The binder covered a surface of β-strands and adjoining loops on an Apple domain-containing protein from Penicillium brevicompactum, where aromatic and aliphatic side chains lay alongside acidic ones. The binder was a nanobody (VHH) of 112 residues. All structures and binding effects here were model predictions, and experiments might show something different.

Target sequence: MPSIYASVFLATALALSGAQASSECYQSVHNSTMGFFSGAAFSFSYEVQTAADCLNWCGSLEKCQAWLYVGTECDLYRTAPLSVAEIPGFTLGACV

Starting nanobody: EVQLVESGGGLVQAGGSLRLSCVASGITIDRRTMAWYRQPPGNERDWVATIAHRGTAYADSVKGRFTVSRDNAKNTLYLQMNSLEPEDTATYYCWDFRREIWGQGTLVTVSS

This is the structural model for those sequences.
């Protein structure tokens, strides 16, 4: 089972170094920034009190790579945004 | 099918006021993040105002003069525009954040 163990070790190592770097794009916070995505958010809530709470929610989900936050609305995405725009009130967590 | 239909545009003298409406169908606008954009003649579409579940935001050029609001019972988004200036001349668009859809626009012309 070396391939399965290597996959588990690689996933753990990527979670700590490579995979966490890829999945850590949600930690790149951009104030006054809106992202435009190719698909709909896979989850959302209108009752998220801070951008940090939105970030933490995304971080709790393996498939979440990006998030948008505006006025207690938090939207979670599986992909990076296609483009961004400077818009007050929006906070984006993504690699841009 | 989701539709946004803007109305209330027209010709107004500088210093005047207008209220734009955006009637939504196919979605309930309650708590949704929605915005107003405008496209001046020969220019790109510019952001004007956003209303979210909690809070609003405005472009610097309209702060203090424009107010975004909604009436959930009428499923309608409003933009109250006061102290209008010729630079406010544009086609105004309503936008729904989650569906990423636009209305067809309403023309506002501000004359001297």
């Amino acid at each position: 089972m070396p391939s399965i163990y290597a996959s588990v070790f690689l996933a753990t190592a990527l979670a700590l170094s490579g995979a966490q770097a890829s999945s850590e794009c949600y930690q790149s916070v951009h104030n006054s920034t809106m992202g435009f995505f190719s698909g709909a958010a896979f989850s959302f809530s209108y009752e998220v009190q801070t951008a940090a709470d939105c970030l933490n929610w995304c971080g709790s989900l393996e498939k979440c790579q990006a998030w948008l936050y505006v006025g207690t609305e938090c939207d979670l995405y599986r992909t990076a945004p296609l483009s961004v725009a400077e818009i007050p009130g929006f906070t984006l967590g993504a690699c841009v | 099918e989701v539709q946004l239909v803007e109305s209330g545009g027209g010709l107004v003298q500088a210093g005047g006021s207008l209220r734009l409406s955006c009637v939504a169908s196919g979605i309930t606008i309650d708590r949704r993040t929605m915005a107003w954009y405008r496209q001046p003649p020969g220019n790109e579409r510019d952001w004007v105002a956003t209303i979210a579940h909690r809070g609003t935001a405005y472009a610097d050029s309209v702060k203090g003069r424009f107010t975004v609001s909604r009436d959930n019972a009428k499923n309608t988004l409003y933009l109250q525009m006061n102290s209008l200036e010729p630079e406010d001349t544009a086609t105004y668009y309503c936008w729904d954040f989650r569906r990423e859809i636009w209305g067809q626009g309403t023309l506002v012309t501000v004359s001297s």

Numbering runs sequentially along each chain rather than by an antibody scheme. Each trial made one substitution in the parent, meaning the best design up to that point, and was compared with it.

## Trial 1: position 33

The first substitution was threonine 33 to asparagine, in CDR1. The threonine had rested against the target's Val70 and Phe90 and hydrogen-bonded to its Glu73. This variant of the binder was predicted to lose affinity. It could not be placed reliably on the target, so its contacts were unknown. Asparagine can form hydrogen bonds but lacks threonine's compact, branched shape, which may have mattered here.

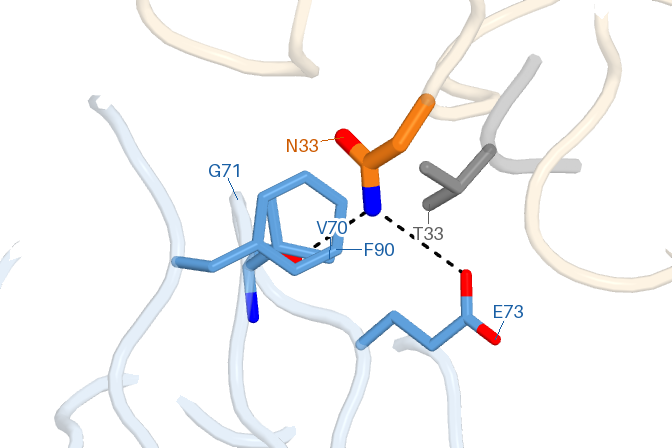
Threonine 33 to asparagine near Val70, Glu73 and Phe90, with the old side chain in gray, the new one in orange and target residues in blue. Only one of the repeated predictions is pictured each time, with dashes for its possible hydrogen bonds; the text follows the consensus of the predictions, so the two can differ.

## Trial 2: position 97

In CDR3, the substitution was phenylalanine 97 to serine. The ring had lain against the target's Met34, Leu68, Glu73, Asp75 and Phe90. The serine variant showed reduced predicted binding to the target. Its pose was uncertain, so loss of nonpolar contact in this parent was only a tentative explanation.

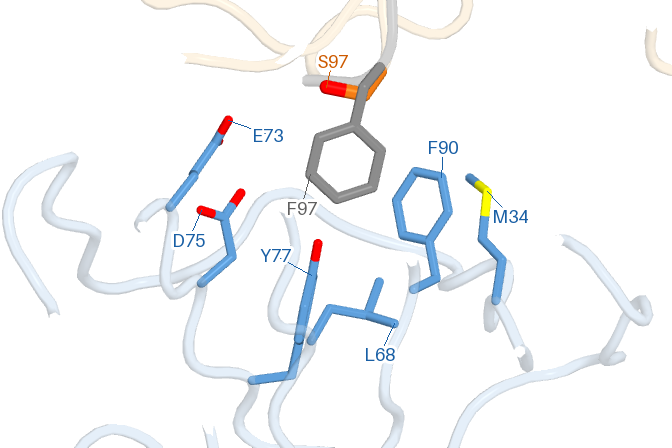
Phenylalanine 97 to serine near target Met34, Leu68 and Phe90, with the variant laid onto the earlier design's pose.

## Trial 3: position 100

Next came glutamate 100 to glutamine, at a CDR3 residue that had only grazed the target's Phe37. As a result, affinity was predicted to be gained, and the variant became the parent. Glutamine brushed the target's Met34, Phe36 and Phe37, while the binder's Arg54 lost its backbone hydrogen bond with target Gly71. Such light contacts explained little, though a neutral amide may have suited these nonpolar neighbors better than a charge.

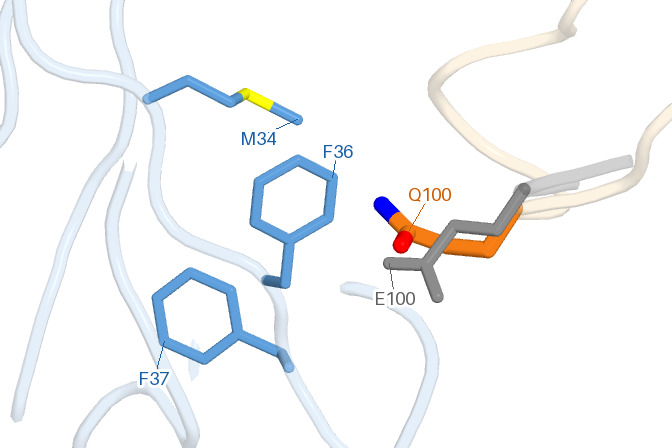
Glutamate 100 to glutamine beside target Met34, Phe36 and Phe37.

## Trial 4: position 57

In CDR2, the substitution was alanine 57 to tyrosine. The alanine had scarcely reached the target's Pro88. The tyrosine variant was predicted to gain a great deal of affinity and became the parent. The ring lay against the target's Val70 and Gly89, probably covering surface that a methyl group left open. The binder's Arg54 also settled against target Gly71 and its Arg98 formed a salt bridge with Asp75, although its Thr33 lost a backbone hydrogen bond to Glu73.

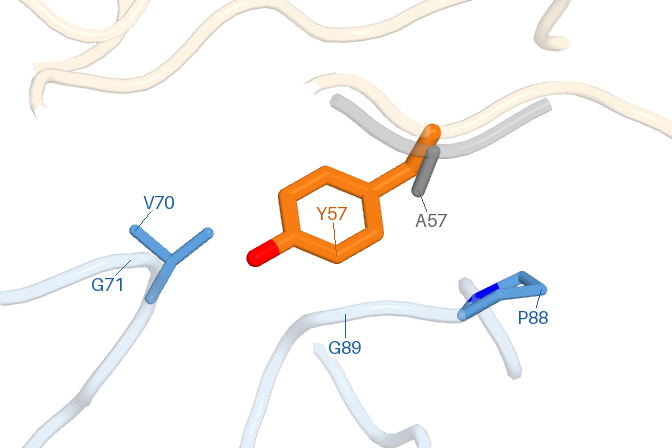
Alanine 57 to tyrosine beside target Val70, Pro88 and Gly89.

## Trial 5: position 97

Phenylalanine 97 to tyrosine added a hydroxyl to the ring that sat among the target's Met34, Leu68, Glu73, Asp75 and Phe90. The variant showed reduced binding in the prediction. Tyrosine kept the nonpolar contacts but no longer touched Glu73 or Asp75. The longer side chain may have fitted poorly, despite new packing of the binder's Thr33 on target Phe90 and its Trp95 on Phe36.

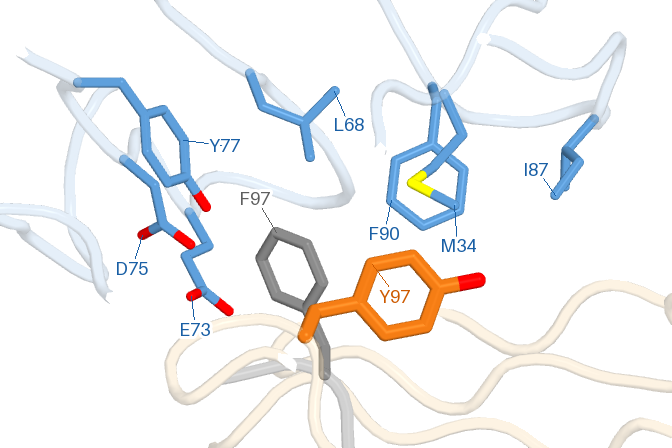
Phenylalanine 97 to tyrosine among target Met34, Leu68, Glu73, Asp75 and Phe90.

## Trial 6: position 98

Arginine 98 to tyrosine replaced a CDR3 residue that had formed salt bridges with the target's Glu73 and Asp75, leaned on Phe44 and Tyr46, and hydrogen-bonded to Tyr46. With this substitution, much of the predicted affinity was lost. Tyrosine lay against target Ala40, Ala41 and Phe44 and bonded to the Ala41 backbone, while the binder's His53 lost its hydrogen bond to Glu47. The new packing apparently could not replace a positive charge beside the acidic pair.

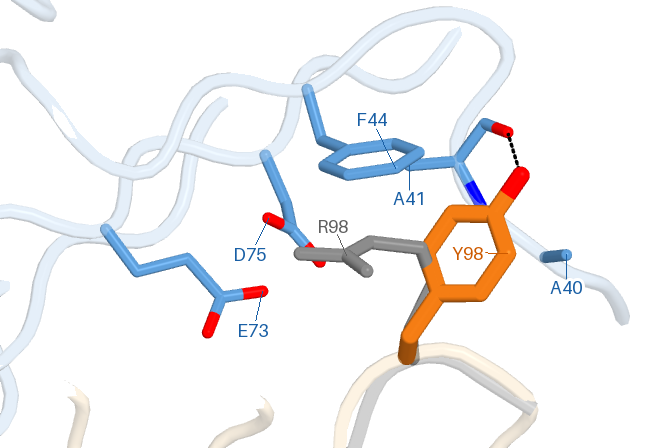
Arginine 98 to tyrosine near target Ala41, Phe44, Glu73 and Asp75, with the old binder laid onto the new pose.

## Trial 7: position 33

Threonine 33 to aspartate altered the residue that touched the target's Val70 and hydrogen-bonded to its Glu73. This variant was expected to lose a large amount of affinity. No dependable pose emerged. A plausible reason was that aspartate gave up threonine's shape and hydrogen-bond donor while bringing a negative charge toward Glu73.

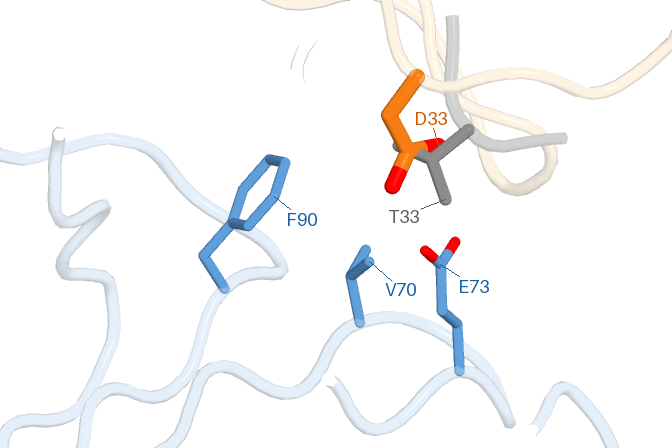
Threonine 33 to aspartate near target Val70, Glu73 and Phe90.

## Trial 8: position 98

Arginine 98 to aspartate reversed the charge of the residue that paired with the target's Glu73 and Asp75 and contacted Phe44 and Tyr46. The variant showed greatly reduced computed binding. Aspartate sat close to Glu73 and Asp75, where repulsion probably replaced attraction. Like the tyrosine result, this suggested a need for positive charge here.

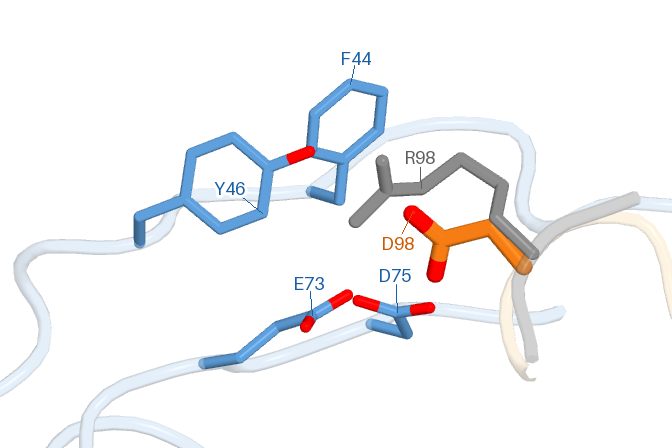
Arginine 98 to aspartate near target Tyr46, Glu73 and Asp75.

## Trial 9: position 57

Tyrosine 57 to serine exchanged the ring lying on the target's Val70 and Gly89 for a short polar group. As a result, predicted affinity fell sharply. Serine only skimmed target Pro88, and the binder's Arg54 came away from Gly71. Like the original alanine, serine seemed too small to cover this patch.

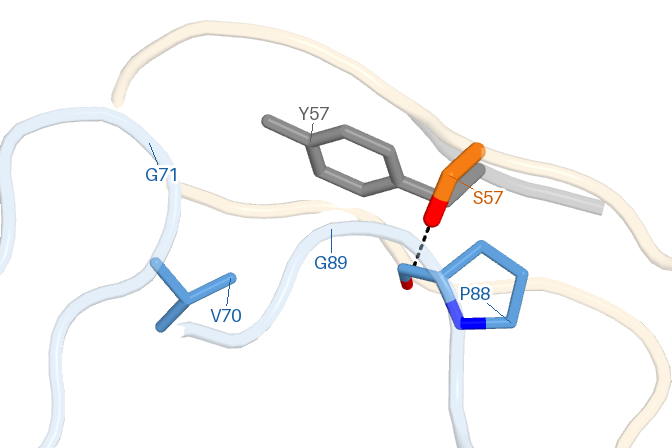
Tyrosine 57 to serine beside target Val70, Pro88 and Gly89.

## Trial 10: position 32

In CDR1, the substitution was arginine 32 to histidine. The arginine had made only glancing contact with the target's Tyr46. The histidine variant was predicted to lose much of its affinity. Histidine packed against Tyr46 and hydrogen-bonded to it, but the binder's Arg98 lost its own hold on Tyr46 and its salt bridge with target Glu73. That disruption probably outweighed the new contacts.

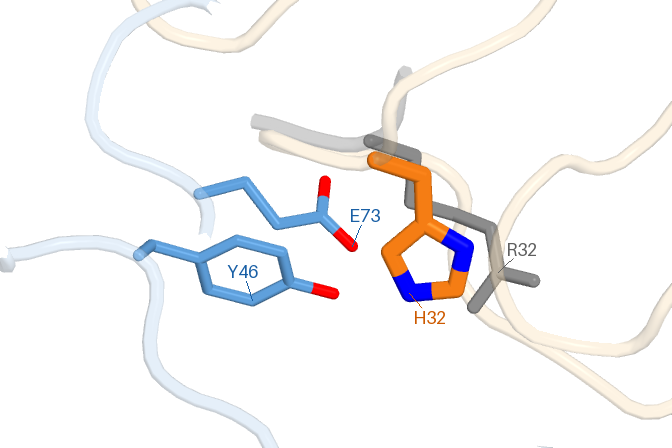
Arginine 32 to histidine near target Tyr46 and Glu73.

## Trial 11: position 57

Tyrosine 57 to phenylalanine removed the hydroxyl from the ring covering the target's Val70 and Gly89. The variant showed essentially unchanged predicted binding, and the parent was kept. Phenylalanine still lay on Gly89, though no longer on Val70. The ring therefore seemed to matter more than its hydroxyl.

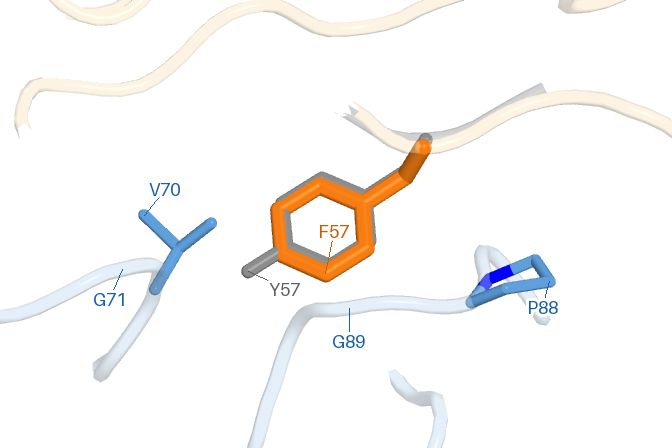
Tyrosine 57 to phenylalanine beside target Val70 and Gly89.

## Trial 12: position 52

Alanine 52 to tryptophan enlarged a CDR2 residue that had rested on the target's Val70. With this substitution, a large amount of modelled affinity was lost. The variant had no trustworthy placement on the target. An indole was probably too bulky for a spot where a methyl group already reached the surface.

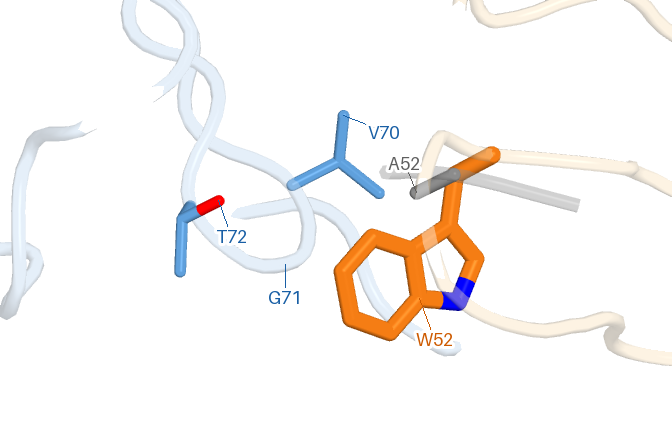
Alanine 52 to tryptophan near target Val70, Gly71 and Thr72.

## Trial 13: position 54

Arginine 54 to threonine shortened a CDR2 side chain that had lain along the target's Gly71 and Thr72. This variant was predicted to lose affinity. Threonine still touched Thr72 and hydrogen-bonded to its backbone, but it left Gly71, and the binder's His53 lost its bond to target Glu47. Arginine's reach, or its charge near an acidic surface, may have been worth more than the new bond.

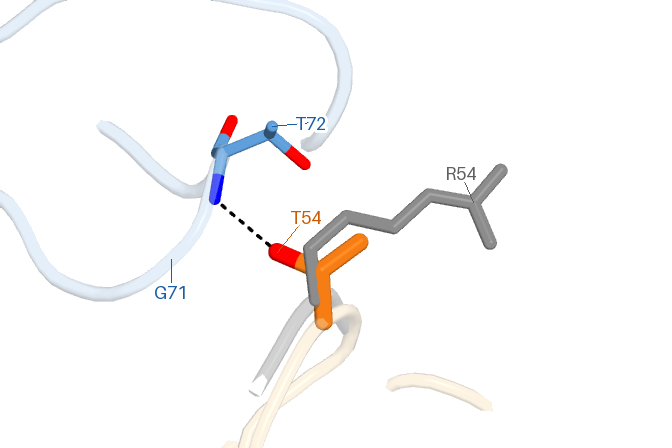
Arginine 54 to threonine beside target Gly71 and Thr72.

## Trial 14: position 32

Arginine 32 to isoleucine put a branched nonpolar residue where the arginine had grazed the target's Tyr46. The variant showed much weaker binding in the model. Isoleucine made similarly faint contact, but the binder's Arg98 lost its packing on Tyr46 and its salt bridges with target Glu73 and Asp75. Since histidine had also disturbed Arg98, Arg32 seemed to act indirectly, perhaps by supporting that side chain's arrangement.

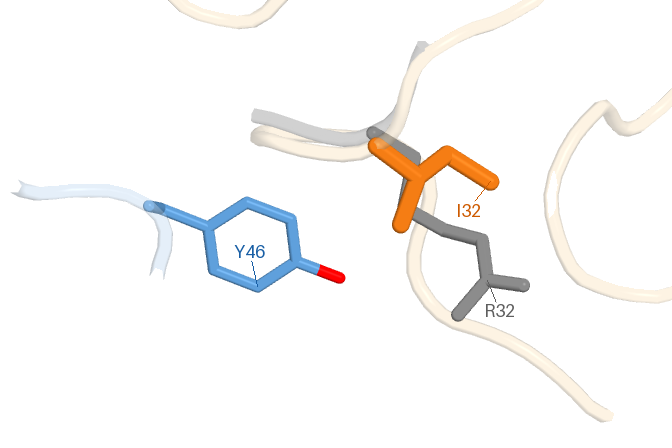
Arginine 32 to isoleucine near target Tyr46, with the old binder laid onto the new pose.

## Trial 15: position 33

Threonine 33 to arginine introduced a long, positive side chain where threonine had touched the target's Val70 and bonded to its Glu73. As a result, predicted affinity dropped steeply. Arginine formed salt bridges with target Glu73 and Asp75 and packed against Val70, Glu73 and Phe90. However, the binder's Arg54, Trp95 and Phe97 lost contact with target Gly71, Met34 and Leu68, respectively. The charge was complementary, but the bulk probably unsettled the surrounding fit.

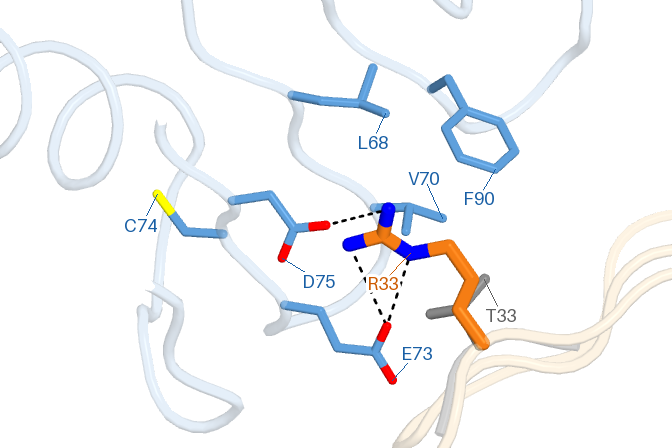
Threonine 33 to arginine among target Val70, Glu73, Asp75 and Phe90.

## Trial 16: position 97

Phenylalanine 97 to serine was tried again, now in the parent carrying Tyr57 and Gln100. The ring had still contacted the target's Met34, Leu68, Glu73, Asp75 and Phe90. This time the variant was predicted to keep about the same affinity, and the parent was retained. Residue 97 made a backbone hydrogen bond to target Tyr77, while the binder's Thr33 gained contact with Phe90 and its Tyr37 with Phe36. These gains may have offset the missing ring. The contrast with trial 2 suggested that the ring's value depended on the rest of the binder.

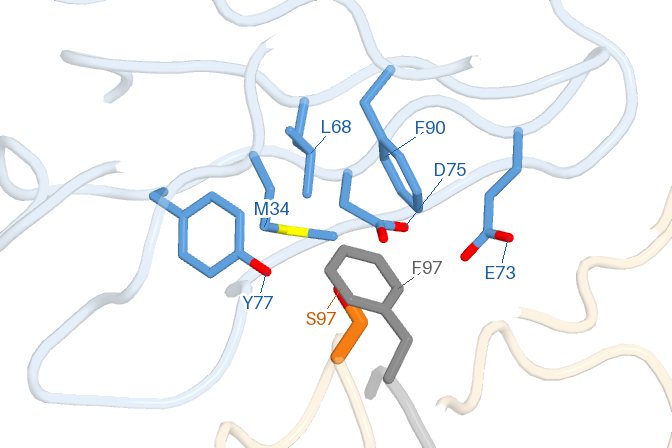
Phenylalanine 97 to serine near target Met34, Tyr77 and Phe90.

## Trial 17: position 57

Tyrosine 57 to isoleucine replaced the ring on the target's Val70 and Gly89 with an aliphatic side chain. The variant showed reduced predicted binding. Isoleucine only brushed target Pro88 and Gly89, and the binder's Arg54 lost its contact with Gly71. Nonpolar character alone seemed insufficient, probably because a flat ring lay better over the exposed glycine backbone.

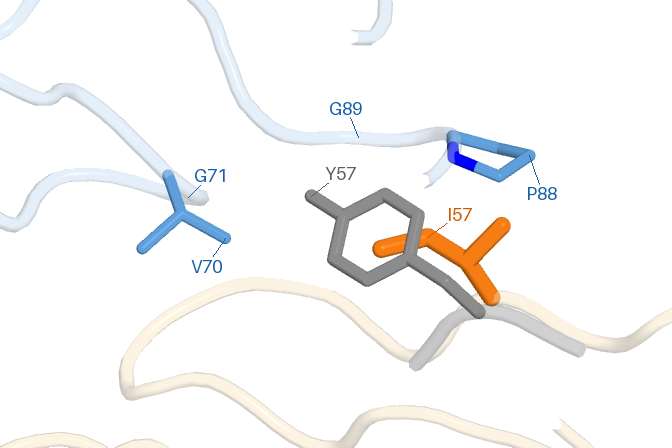
Tyrosine 57 to isoleucine beside target Val70, Pro88 and Gly89.

## Trial 18: position 33

Threonine 33 to valine kept the shape of the residue touching the target's Val70 but removed the hydroxyl that bonded to its Glu73. With this substitution, affinity was predicted to be lost. Valine stayed on Val70 without the hydrogen bond, and the binder's Arg54, Phe97 and Arg98 lost packing on target Gly71, Glu73 and Tyr46, respectively. Taken with the earlier variants, this suggested that both threonine's shape and its hydroxyl mattered.

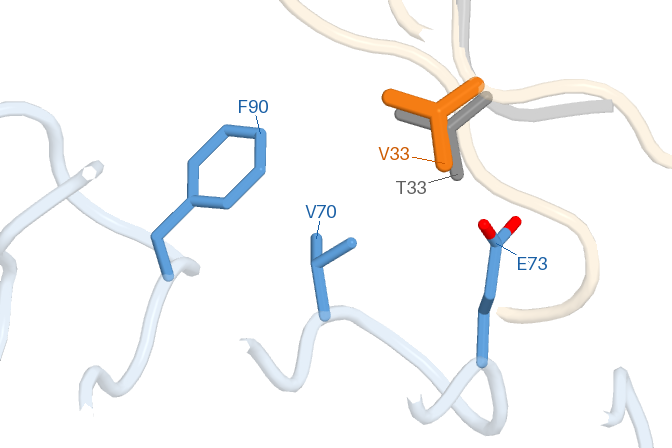
Threonine 33 to valine near target Val70, Glu73 and Phe90.

## Trial 19: position 97

Phenylalanine 97 to valine put a small, branched side chain in place of the ring among the target's Met34, Leu68, Glu73, Asp75 and Phe90. The variant was predicted to gain affinity and became the parent. Valine kept contact with Met34 and Phe90. The binder's Thr33 gained packing on Phe90 and a backbone hydrogen bond to Glu73, and its Tyr37 met target Phe36, although its Arg98 lost the salt bridge with Asp75. Valine may have let its neighbors settle closer, as serine did in trial 16, while preserving nonpolar contact that serine lacked.

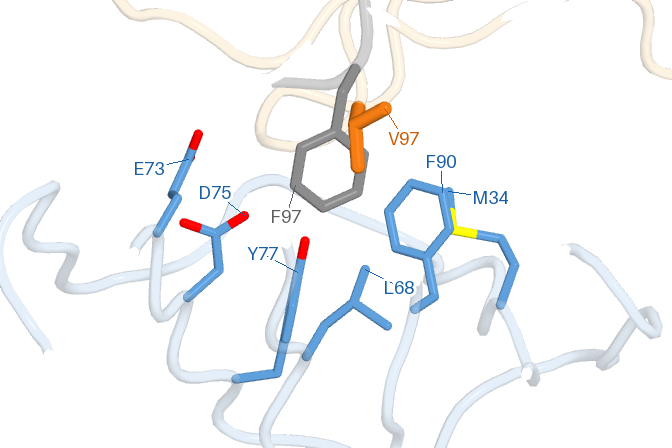
Phenylalanine 97 to valine among target Met34, Leu68 and Phe90.

## The resulting design

The best design combined glutamate 100 to glutamine, alanine 57 to tyrosine and phenylalanine 97 to valine. It was predicted to bind far better than the starting nanobody, and its interface was modelled with confidence.

Final nanobody: EVQLVESGGGLVQAGGSLRLSCVASGITIDRRTMAWYRQPPGNERDWVATIAHRGTYYADSVKGRFTVSRDNAKNTLYLQMNSLEPEDTATYYCWDVRRQIWGQGTLVTVSS

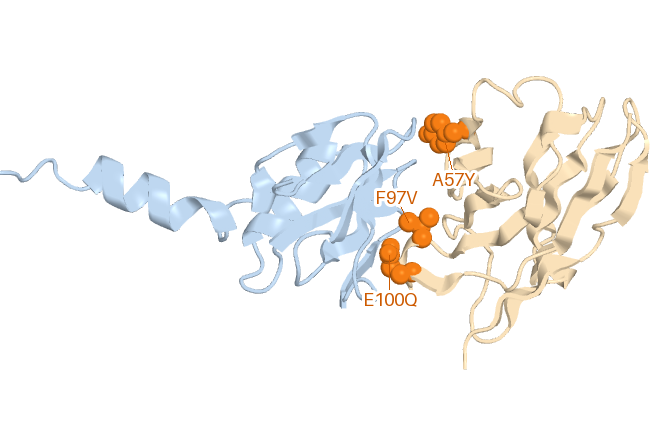
The whole final complex, with the target in pale blue, the binder in pale orange and the side chains that differ from the start as orange spheres.

## What the target favored

At the target's acidic pair, Glu73 and Asp75, the predictions favored arginine at binder position 98. In the final model it formed a salt bridge with Glu73, hydrogen-bonded to Tyr46 and packed against Ala41, Phe44 and Asp75. They also favored keeping the binder's Arg32, which seemed to support Arg98, and its Thr33, which combined a compact fit on target Val70 and Phe90 with hydrogen bonding to Glu73.

On the less polar surface, the predictions favored an aromatic ring at binder position 57 over target Gly89, valine at 97 against Met34 and Phe90, and neutral glutamine at 100 beside Phe36 and Phe37. In CDR2, they preferred a small residue at 52 against target Val70 and arginine at 54 along Gly71 and Thr72. The binder's Trp47, Thr50 and Trp95 also lay against this surface, but were never varied.

The predictions disfavored acidic residues facing Glu73 and Asp75, loss of the arginines at binder positions 32 and 98, bulky residues at 33 or 52, tyrosine at 97, and small or aliphatic residues at 57. A new hydrogen bond or salt bridge tended not to improve predicted binding when it came at the cost of neighboring contacts.